Substitutions in a minibinder against A-type ATP synthase subunit E

The target was the archaeal A-type ATP synthase subunit E.

Target sequence: MALDTVVRDILEKAKCEADSLIAEAEKERDAILKECEESIAKRKRVQEKQFEDLTRRLARQEISSAELEAKKIVLKAKKEILDRAFGEALREIYGMDRENRARIYHKIIERAKTIVSRPRIICPKGDAALIEKSVANVAIIETDMEPGLIIESEDGLIRLDFRFRTMLEEIWEKEMKKISTILFG

Starting binder sequence: SDRSSPRFRVRAAIAEGFFDFFAELLDDGSPESNEALIPSAELFFAGFPDVARAARASIERRLAEAAS

Folding the sequences together gives this model.
Amino acid sequence: MALDTVVRDILEKAKCEADSLIAEAEKERDAILKECEESIAKRKRVQEKQFEDLTRRLARQEISSAELEAKKIVLKAKKEILDRAFGEALREIYGMDRENRARIYHKIIERAKTIVSRPRIICPKGDAALIEKSVANVAIIETDMEPGLIIESEDGLIRLDFRFRTMLEEIWEKEMKKISTILFG
Amino acid sequence: SDRSSPRFRVRAAIAEGFFDFFAELLDDGSPESNEALIPSAELFFAGFPDVARAARASIERRLAEAAS
């Protein structure tokens, strides 16, 4: 009785201690697993948010880049239309009949005489005949130049540029807002 | 020609610009002298009579407004 009882008591105490250690280890395991599951879920939410933020940023960047490119295409097309309209207008001005050209030359020369005394008139080849009829005692020089007149003072210190291109460029610059509104709204 | 077309209206604006150019060139400060420049704008576009008429009408309207 005494030895068998002592052996049984030792084995039961050892089993209780073993069961307690196993229960404590299982409790610790379950806590670690629960903490890992929570940590994994948190990291997943953080990664999903980071992915959404990155995707949104890339989409905004792509839209902004496309908007800039679209603006450049529109501006280039507007410039081409304006350049074509200028060229058409200039070609029409160059194509005026000789009677109208002579009248315009007369007005230019009349104004030039109020600015300079004894002007020298520089004109395109073939245009001297348009001028000689309406002015007297004025030096007329034909040269290879664009349509219009260049007028110099006798001493050469004052030079007035009345070429049709030069006049149209000045008008075009002054009227650019109006022309752009007509063409583009 | 279609007076509402962009091409027509651009030409009319250019004709007005030439009037203003000659008005500045010949300006003696008199409204009568500036009115005498209207035929010059018409003359500049004589090959395009609808444009010349539109430009003249626009110039006359501007001169009337400036005088008031």

All structures here were computed models of the binder with its target, and every binding outcome was a prediction from them, not a measurement.

Given F22Y, in the binder's first helix, the model expected diminished binding. The phenylalanine had only grazed target residues I104, K107 and I108, yet with tyrosine the binder could not be placed reliably. The added hydroxyl may have been unwelcome beside the isoleucines, although there was no trustworthy structure to confirm it. The starting design remained the baseline.

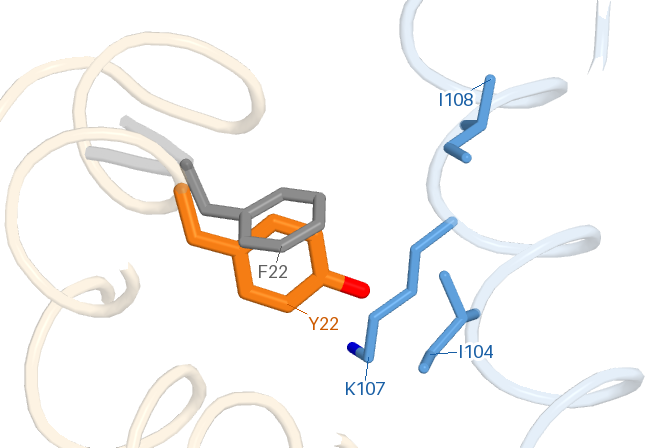
Binder substitution F22Y beside target I104, K107 and I108, with the old side chain in gray, the new one in orange and the target's residues in blue. Only one of the repeated predictions is pictured each time, with dashes for its possible hydrogen bonds; a bond that most other predictions lack is treated as absent in the text.

The model said that L25R, further along the same helix, strengthened the interface. The leucine had rested against target R111 and F162, with a backbone hydrogen bond to R111. Arginine exchanged these for a salt bridge to target E170, and elsewhere binder V10 came to lie against target W172. Pairing with the acid was probably worth more here than the leucine's packing. This mutant became the baseline.

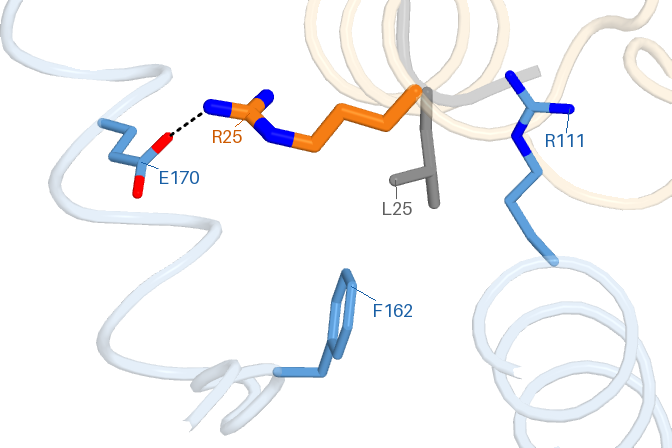
Binder substitution L25R with target R111, F162 and E170.

The L26F mutant looked like an improvement in the prediction. Leucine at this first-helix position had packed against target R111 alone, whereas phenylalanine kept R111 and also reached target I115 and F162. The larger ring seemed to cover nonpolar surface that leucine had left open, apparently enough to offset binder E24 now sitting near the like charge of target E170. L26F was carried forward with L25R.

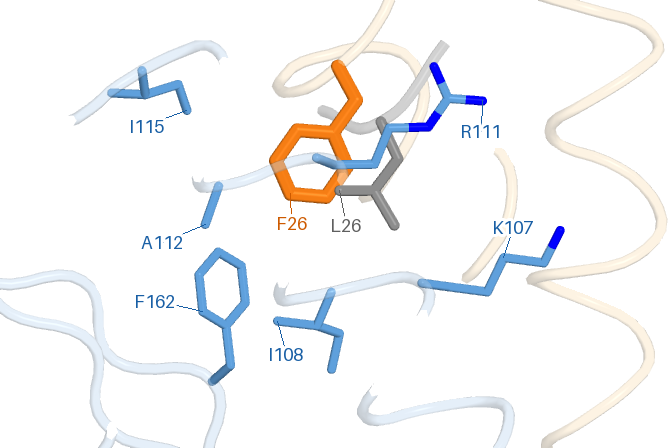
Binder substitution L26F among target K107, I108, R111, A112, I115 and F162.

Grafting A46S onto the baseline left its predicted grip on the target about the same. The alanine, in a binder loop, had just brushed target N100, and the serine hydroxyl made a hydrogen bond to that residue. Such a bond often gains little because both partners give up bonds to water, which may have been the case here. Alanine was retained.

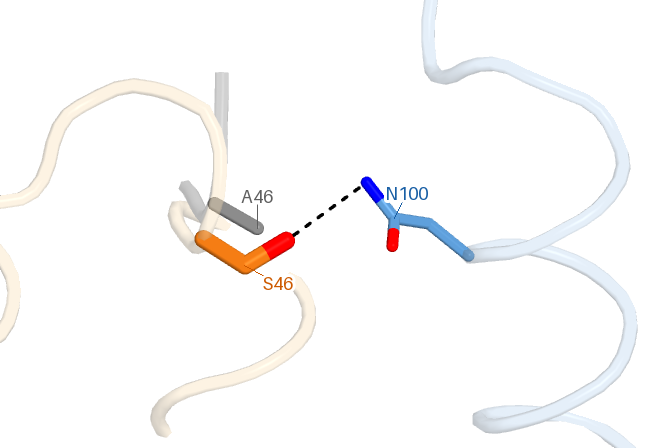
Binder substitution A46S next to target N100.

G17F, in the first helix, greatly weakened the predicted affinity. The glycine had made only glancing contact with target I171, and the phenylalanine mutant gave no dependable complex. A glycine that faces another protein can matter simply by letting the backbone come close, so the ring plausibly had no room. The baseline stood.

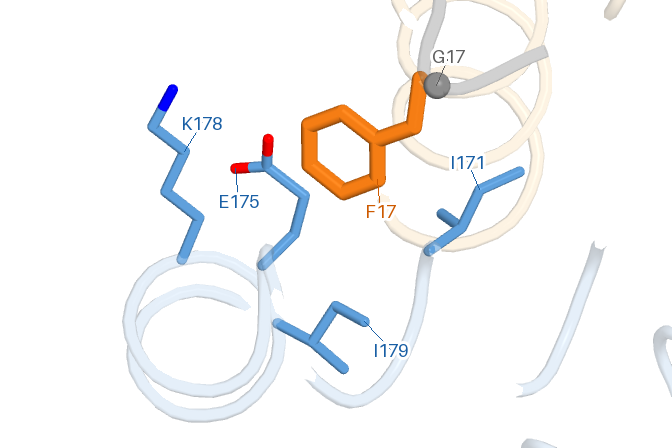
Binder substitution G17F with target I171, E175, K178 and I179.

Set against the baseline, I14V was computed to underperform by a wide margin. Isoleucine in the first helix had packed against target L168 and W172, and valine still touched both, while binder F21 even added a contact with target I171. The contacts therefore did not explain the loss, though a side chain shorter by one carbon might have filled the space less snugly. Isoleucine stayed.

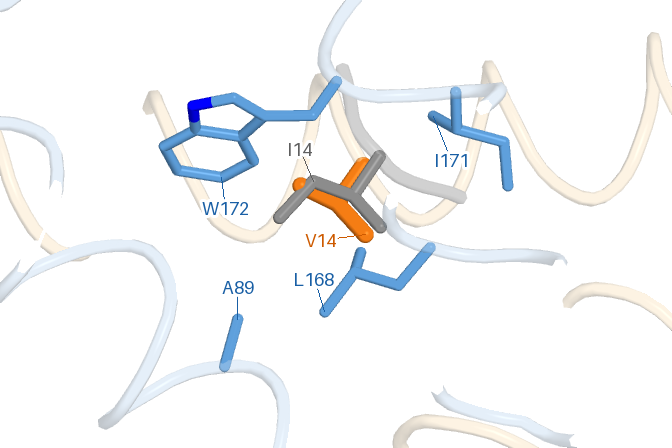
Binder substitution I14V among target A89, L168, I171 and W172.

With F18S, the expected binding was sharply diminished. This first-helix phenylalanine had sat against a hydrophobic patch formed by target I93, M167 and I171, and with serine the model found no convincing way to dock the binder. A small polar side chain presumably could not replace the ring's cover of that patch. The substitution was dropped.

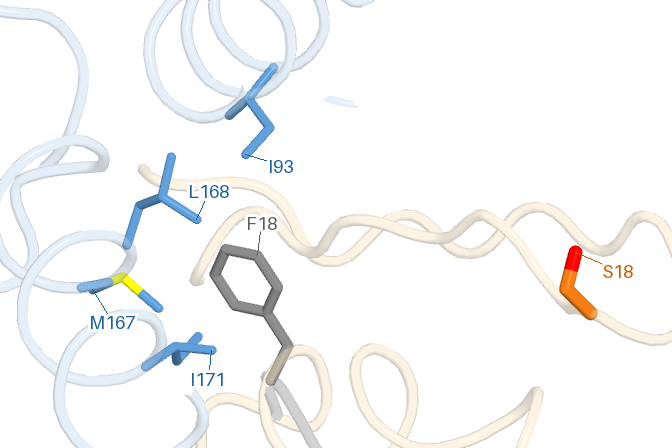
Binder substitution F18S, with the mutant laid onto the earlier design's pose, beside target I93, M167, L168 and I171.

According to the model, G17A weakened the interface severely. Where glycine had skimmed target I171, the new methyl group pressed against target E175. Binder F18 and F21 picked up target L168 and I171, respectively, but earlier in the helix binder V10 lost target W172, A13 lost target K178 and I14 lost target L168. Even a methyl group seemed enough to change how the helix lay. Glycine was kept.

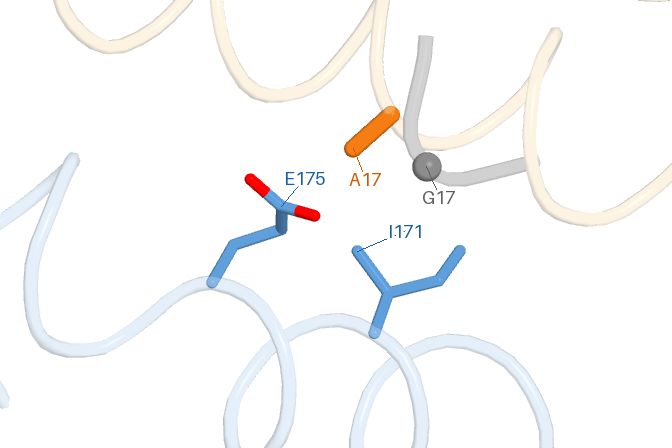
Binder substitution G17A with target I171 and E175.

The G17W mutant looked like a long step backward in predicted binding. In place of glycine's light touch on target I171 there was no reliable bound arrangement at all. Taken with phenylalanine and alanine, tryptophan suggested that this part of the helix passed too close to the target to accept a side chain. The baseline was unchanged.

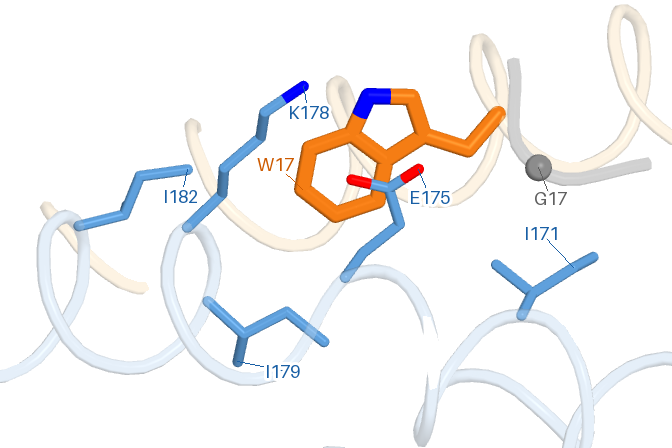
Binder substitution G17W with target I171, E175, K178, I179 and I182.

Putting F18K into the baseline loosened its modelled grip drastically. The ring had lain on target I93, M167 and I171, and the lysine mutant could not be positioned with confidence. Lysine has a long aliphatic stem, but it ends in a charge that is costly to bury. As with serine, the likely problem was a polar group offered to a hydrophobic patch, and phenylalanine remained.

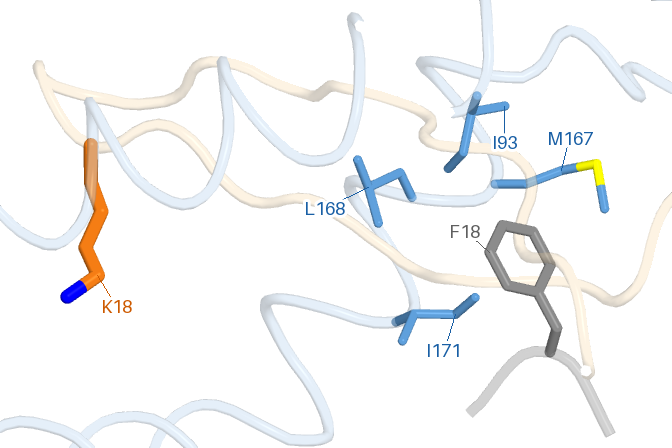
Binder substitution F18K, with the mutant laid onto the earlier design's pose, beside target I93, M167, L168 and I171.

L43A, in the binder's second helix, weakened the computed affinity. Leucine had leaned on target R103 and I104, while alanine reached only I104, and binder F22 also lost its contact with target M167. The simplest reading was that the short side chain covered too little of the target helix. The mutant was set aside.

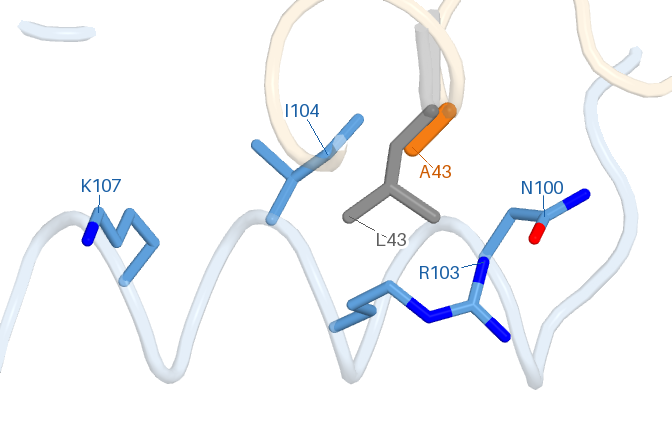
Binder substitution L43A with target N100, R103, I104 and K107.

R25E fell short of the baseline in the prediction. In that baseline, the arginine both formed its salt bridge with target E170 and lay against target F162. Glutamate did neither, making only a backbone hydrogen bond to target R111. Elsewhere binder F45 gained target I93, binder F22 lost target M167, and binder E24 was no longer close to target E170. Since leucine and glutamate both ranked below arginine, the charge pair probably mattered. Arginine was kept.

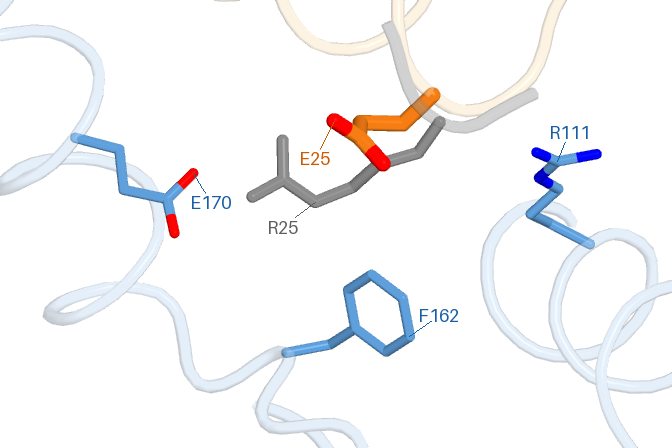
Binder substitution R25E with target R111, F162 and E170.

Given F44Y, the model expected poorer binding. This second-helix phenylalanine had nestled among target I93, M96, I104, F164 and M167, whereas tyrosine made only faint contact with target A89, E92 and I93. The hydroxyl was probably hard to accommodate in so nonpolar a pocket, costing the ring its seat. The substitution was not carried forward.

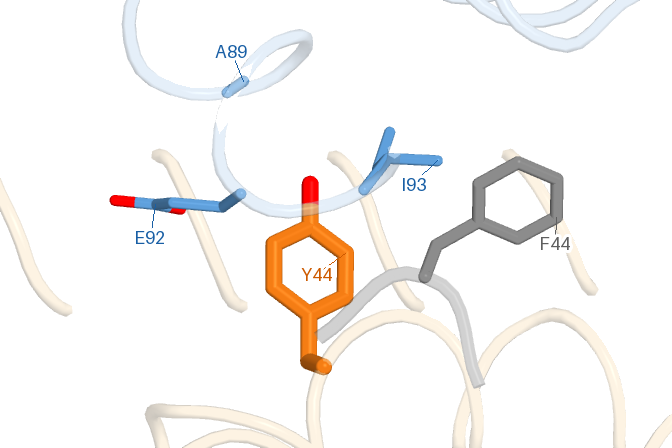
Binder substitution F44Y, with the old binder laid onto the new pose, beside target A89, E92 and I93.

The model indicated that S40L, also in the second helix, strengthened the interface greatly. Serine had scarcely reached target K107, but leucine packed against target I104, K107 and I108. In addition, binder S33 gained a backbone hydrogen bond to target R111, and binder L43 came against target K107. Leucine apparently filled a hydrophobic gap between the helices, and its greater liking for helical structure may have helped too. S40L joined L25R and L26F in the baseline.

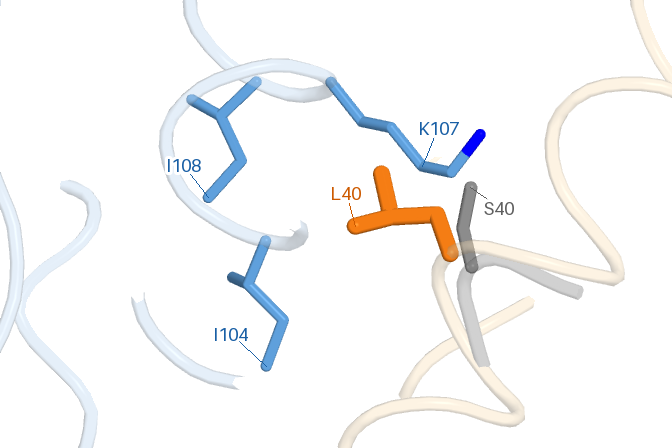
Binder substitution S40L with target I104, K107 and I108.

As modelled, the R7E mutant looked like a major setback. The arginine, early in the first helix, had formed a salt bridge with target E88, and glutamate found no lasting partner. The binder shifted, its V10, I14 and F18 losing target W172, L168 and M167, respectively. A new salt bridge from binder E16 to target K178 did not compensate, nor did binder F21 meeting target I171 and binder P39 meeting target N100. Turning an attraction into a repulsion likely unseated the helix. The baseline kept its arginine.

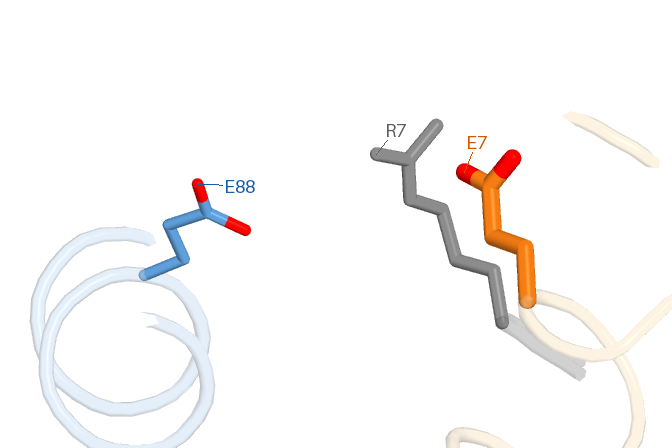
Binder substitution R7E with target E88.

Grafting L43Q onto the baseline left its predicted hold far looser. Leucine had packed along target R103, I104 and K107, while glutamine instead hydrogen-bonded to the backbone of target G95 and touched target M96. The binder moved, and again its V10, I14 and F18 lost target W172, L168 and M167. Binder E16 paired with target K178, and binder F21 and F22 gained target I171 and I104, respectively. Together with the alanine mutant, this suggested that the position needed both bulk and nonpolar character. Leucine stayed.

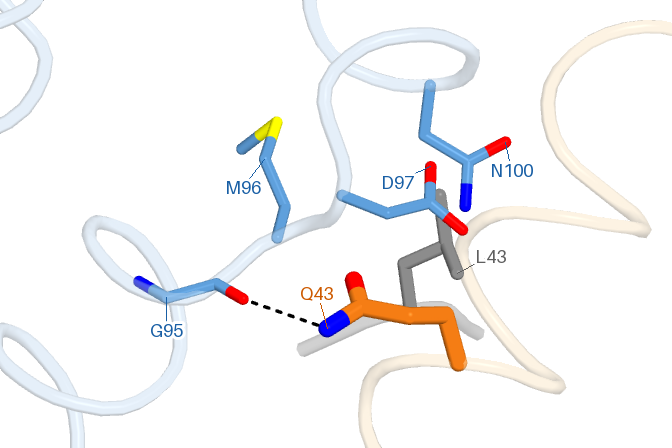
Binder substitution L43Q, with the old binder laid onto the new pose, beside target G95, M96, D97 and N100.

A46P cut the expected affinity sharply. Proline packed against target N100, which the loop alanine had only brushed, but binder F44 lost its contact with target M96. Since serine had been tolerated here, the trouble may have been proline's rigid backbone distorting the loop and disturbing the nearby ring. The baseline did not change.

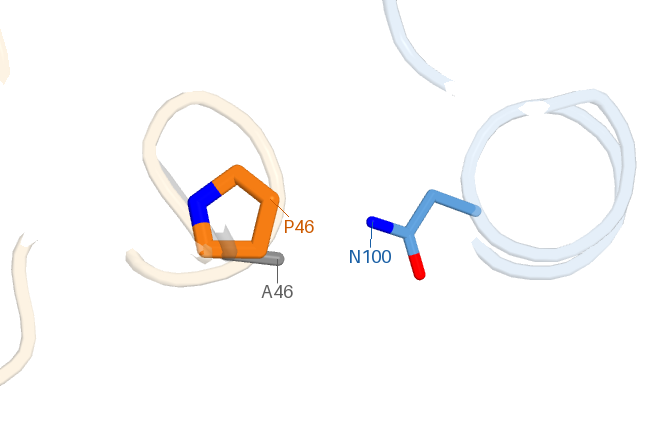
Binder substitution A46P next to target N100.

Compared with the baseline, E24F was predicted to perform far worse. This first-helix glutamate had sat near the like charge of target E170 but had also formed a salt bridge with target K174. With phenylalanine, no credible complex emerged. The bridge, or simply a polar side chain at this charged spot, may have counted for more than relief of the repulsion. Glutamate was retained.

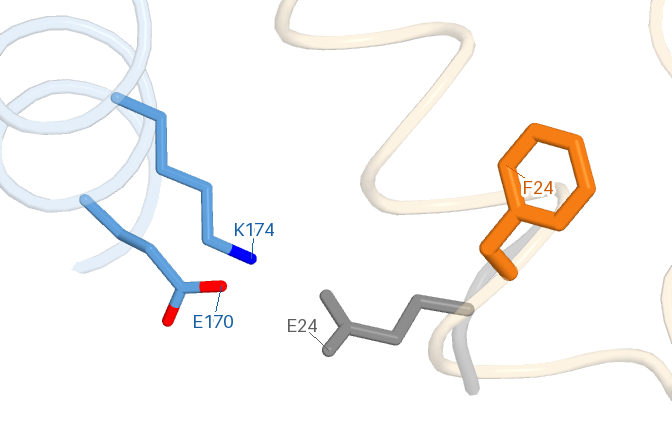
Binder substitution E24F, with the mutant laid onto the earlier design's pose, beside target E170 and K174.

The best design of the series carried L25R, L26F and S40L. It ranked far above the starting design in predicted binding, and its interface was modelled with confidence.

Final binder sequence: SDRSSPRFRVRAAIAEGFFDFFAERFDDGSPESNEALIPLAELFFAGFPDVARAARASIERRLAEAAS

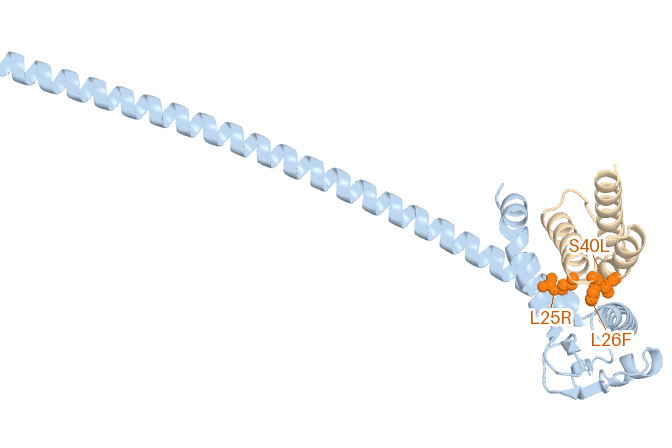
The whole final complex, with the target in pale blue, the binder in pale orange and the side chains that differ from the start as orange spheres.

What the predictions favored against this target was a broad hydrophobic face built from both binder helices. On the first helix, V10 lay against target W172, I179, I182 and L183, and F21 against target F162, M167 and E170, although neither was varied. Binder position 14 preferred isoleucine to valine against target L168 and W172, and position 18 preferred phenylalanine to polar side chains against target I93, M167 and I171. Phenylalanine also did best at binder position 22, by target I108, F162 and M167, and at position 26, reaching target I115 and F162. On the second helix, the models favored leucines at 40 and 43 along the target stretch from R103 to I108, with F44 in the pocket lined by target I93, M96, I104, F164 and M167.

Around that face, the predictions favored complementary charges: binder R7 with target E88, binder E24 with target K174, and binder R25 with target E170. Binder R11 also paired with target E92, but was not tested. The changes to avoid, on this evidence, were replacing the binder's glycine at 17, adding a hydroxyl to its rings at 22 or 44, shortening its packing side chains or making them polar, reversing or removing its paired charges, and putting proline at 46. A new hydrogen bond did not by itself improve predicted binding, whereas larger nonpolar side chains did where they had room to reach the target's hydrophobic surface.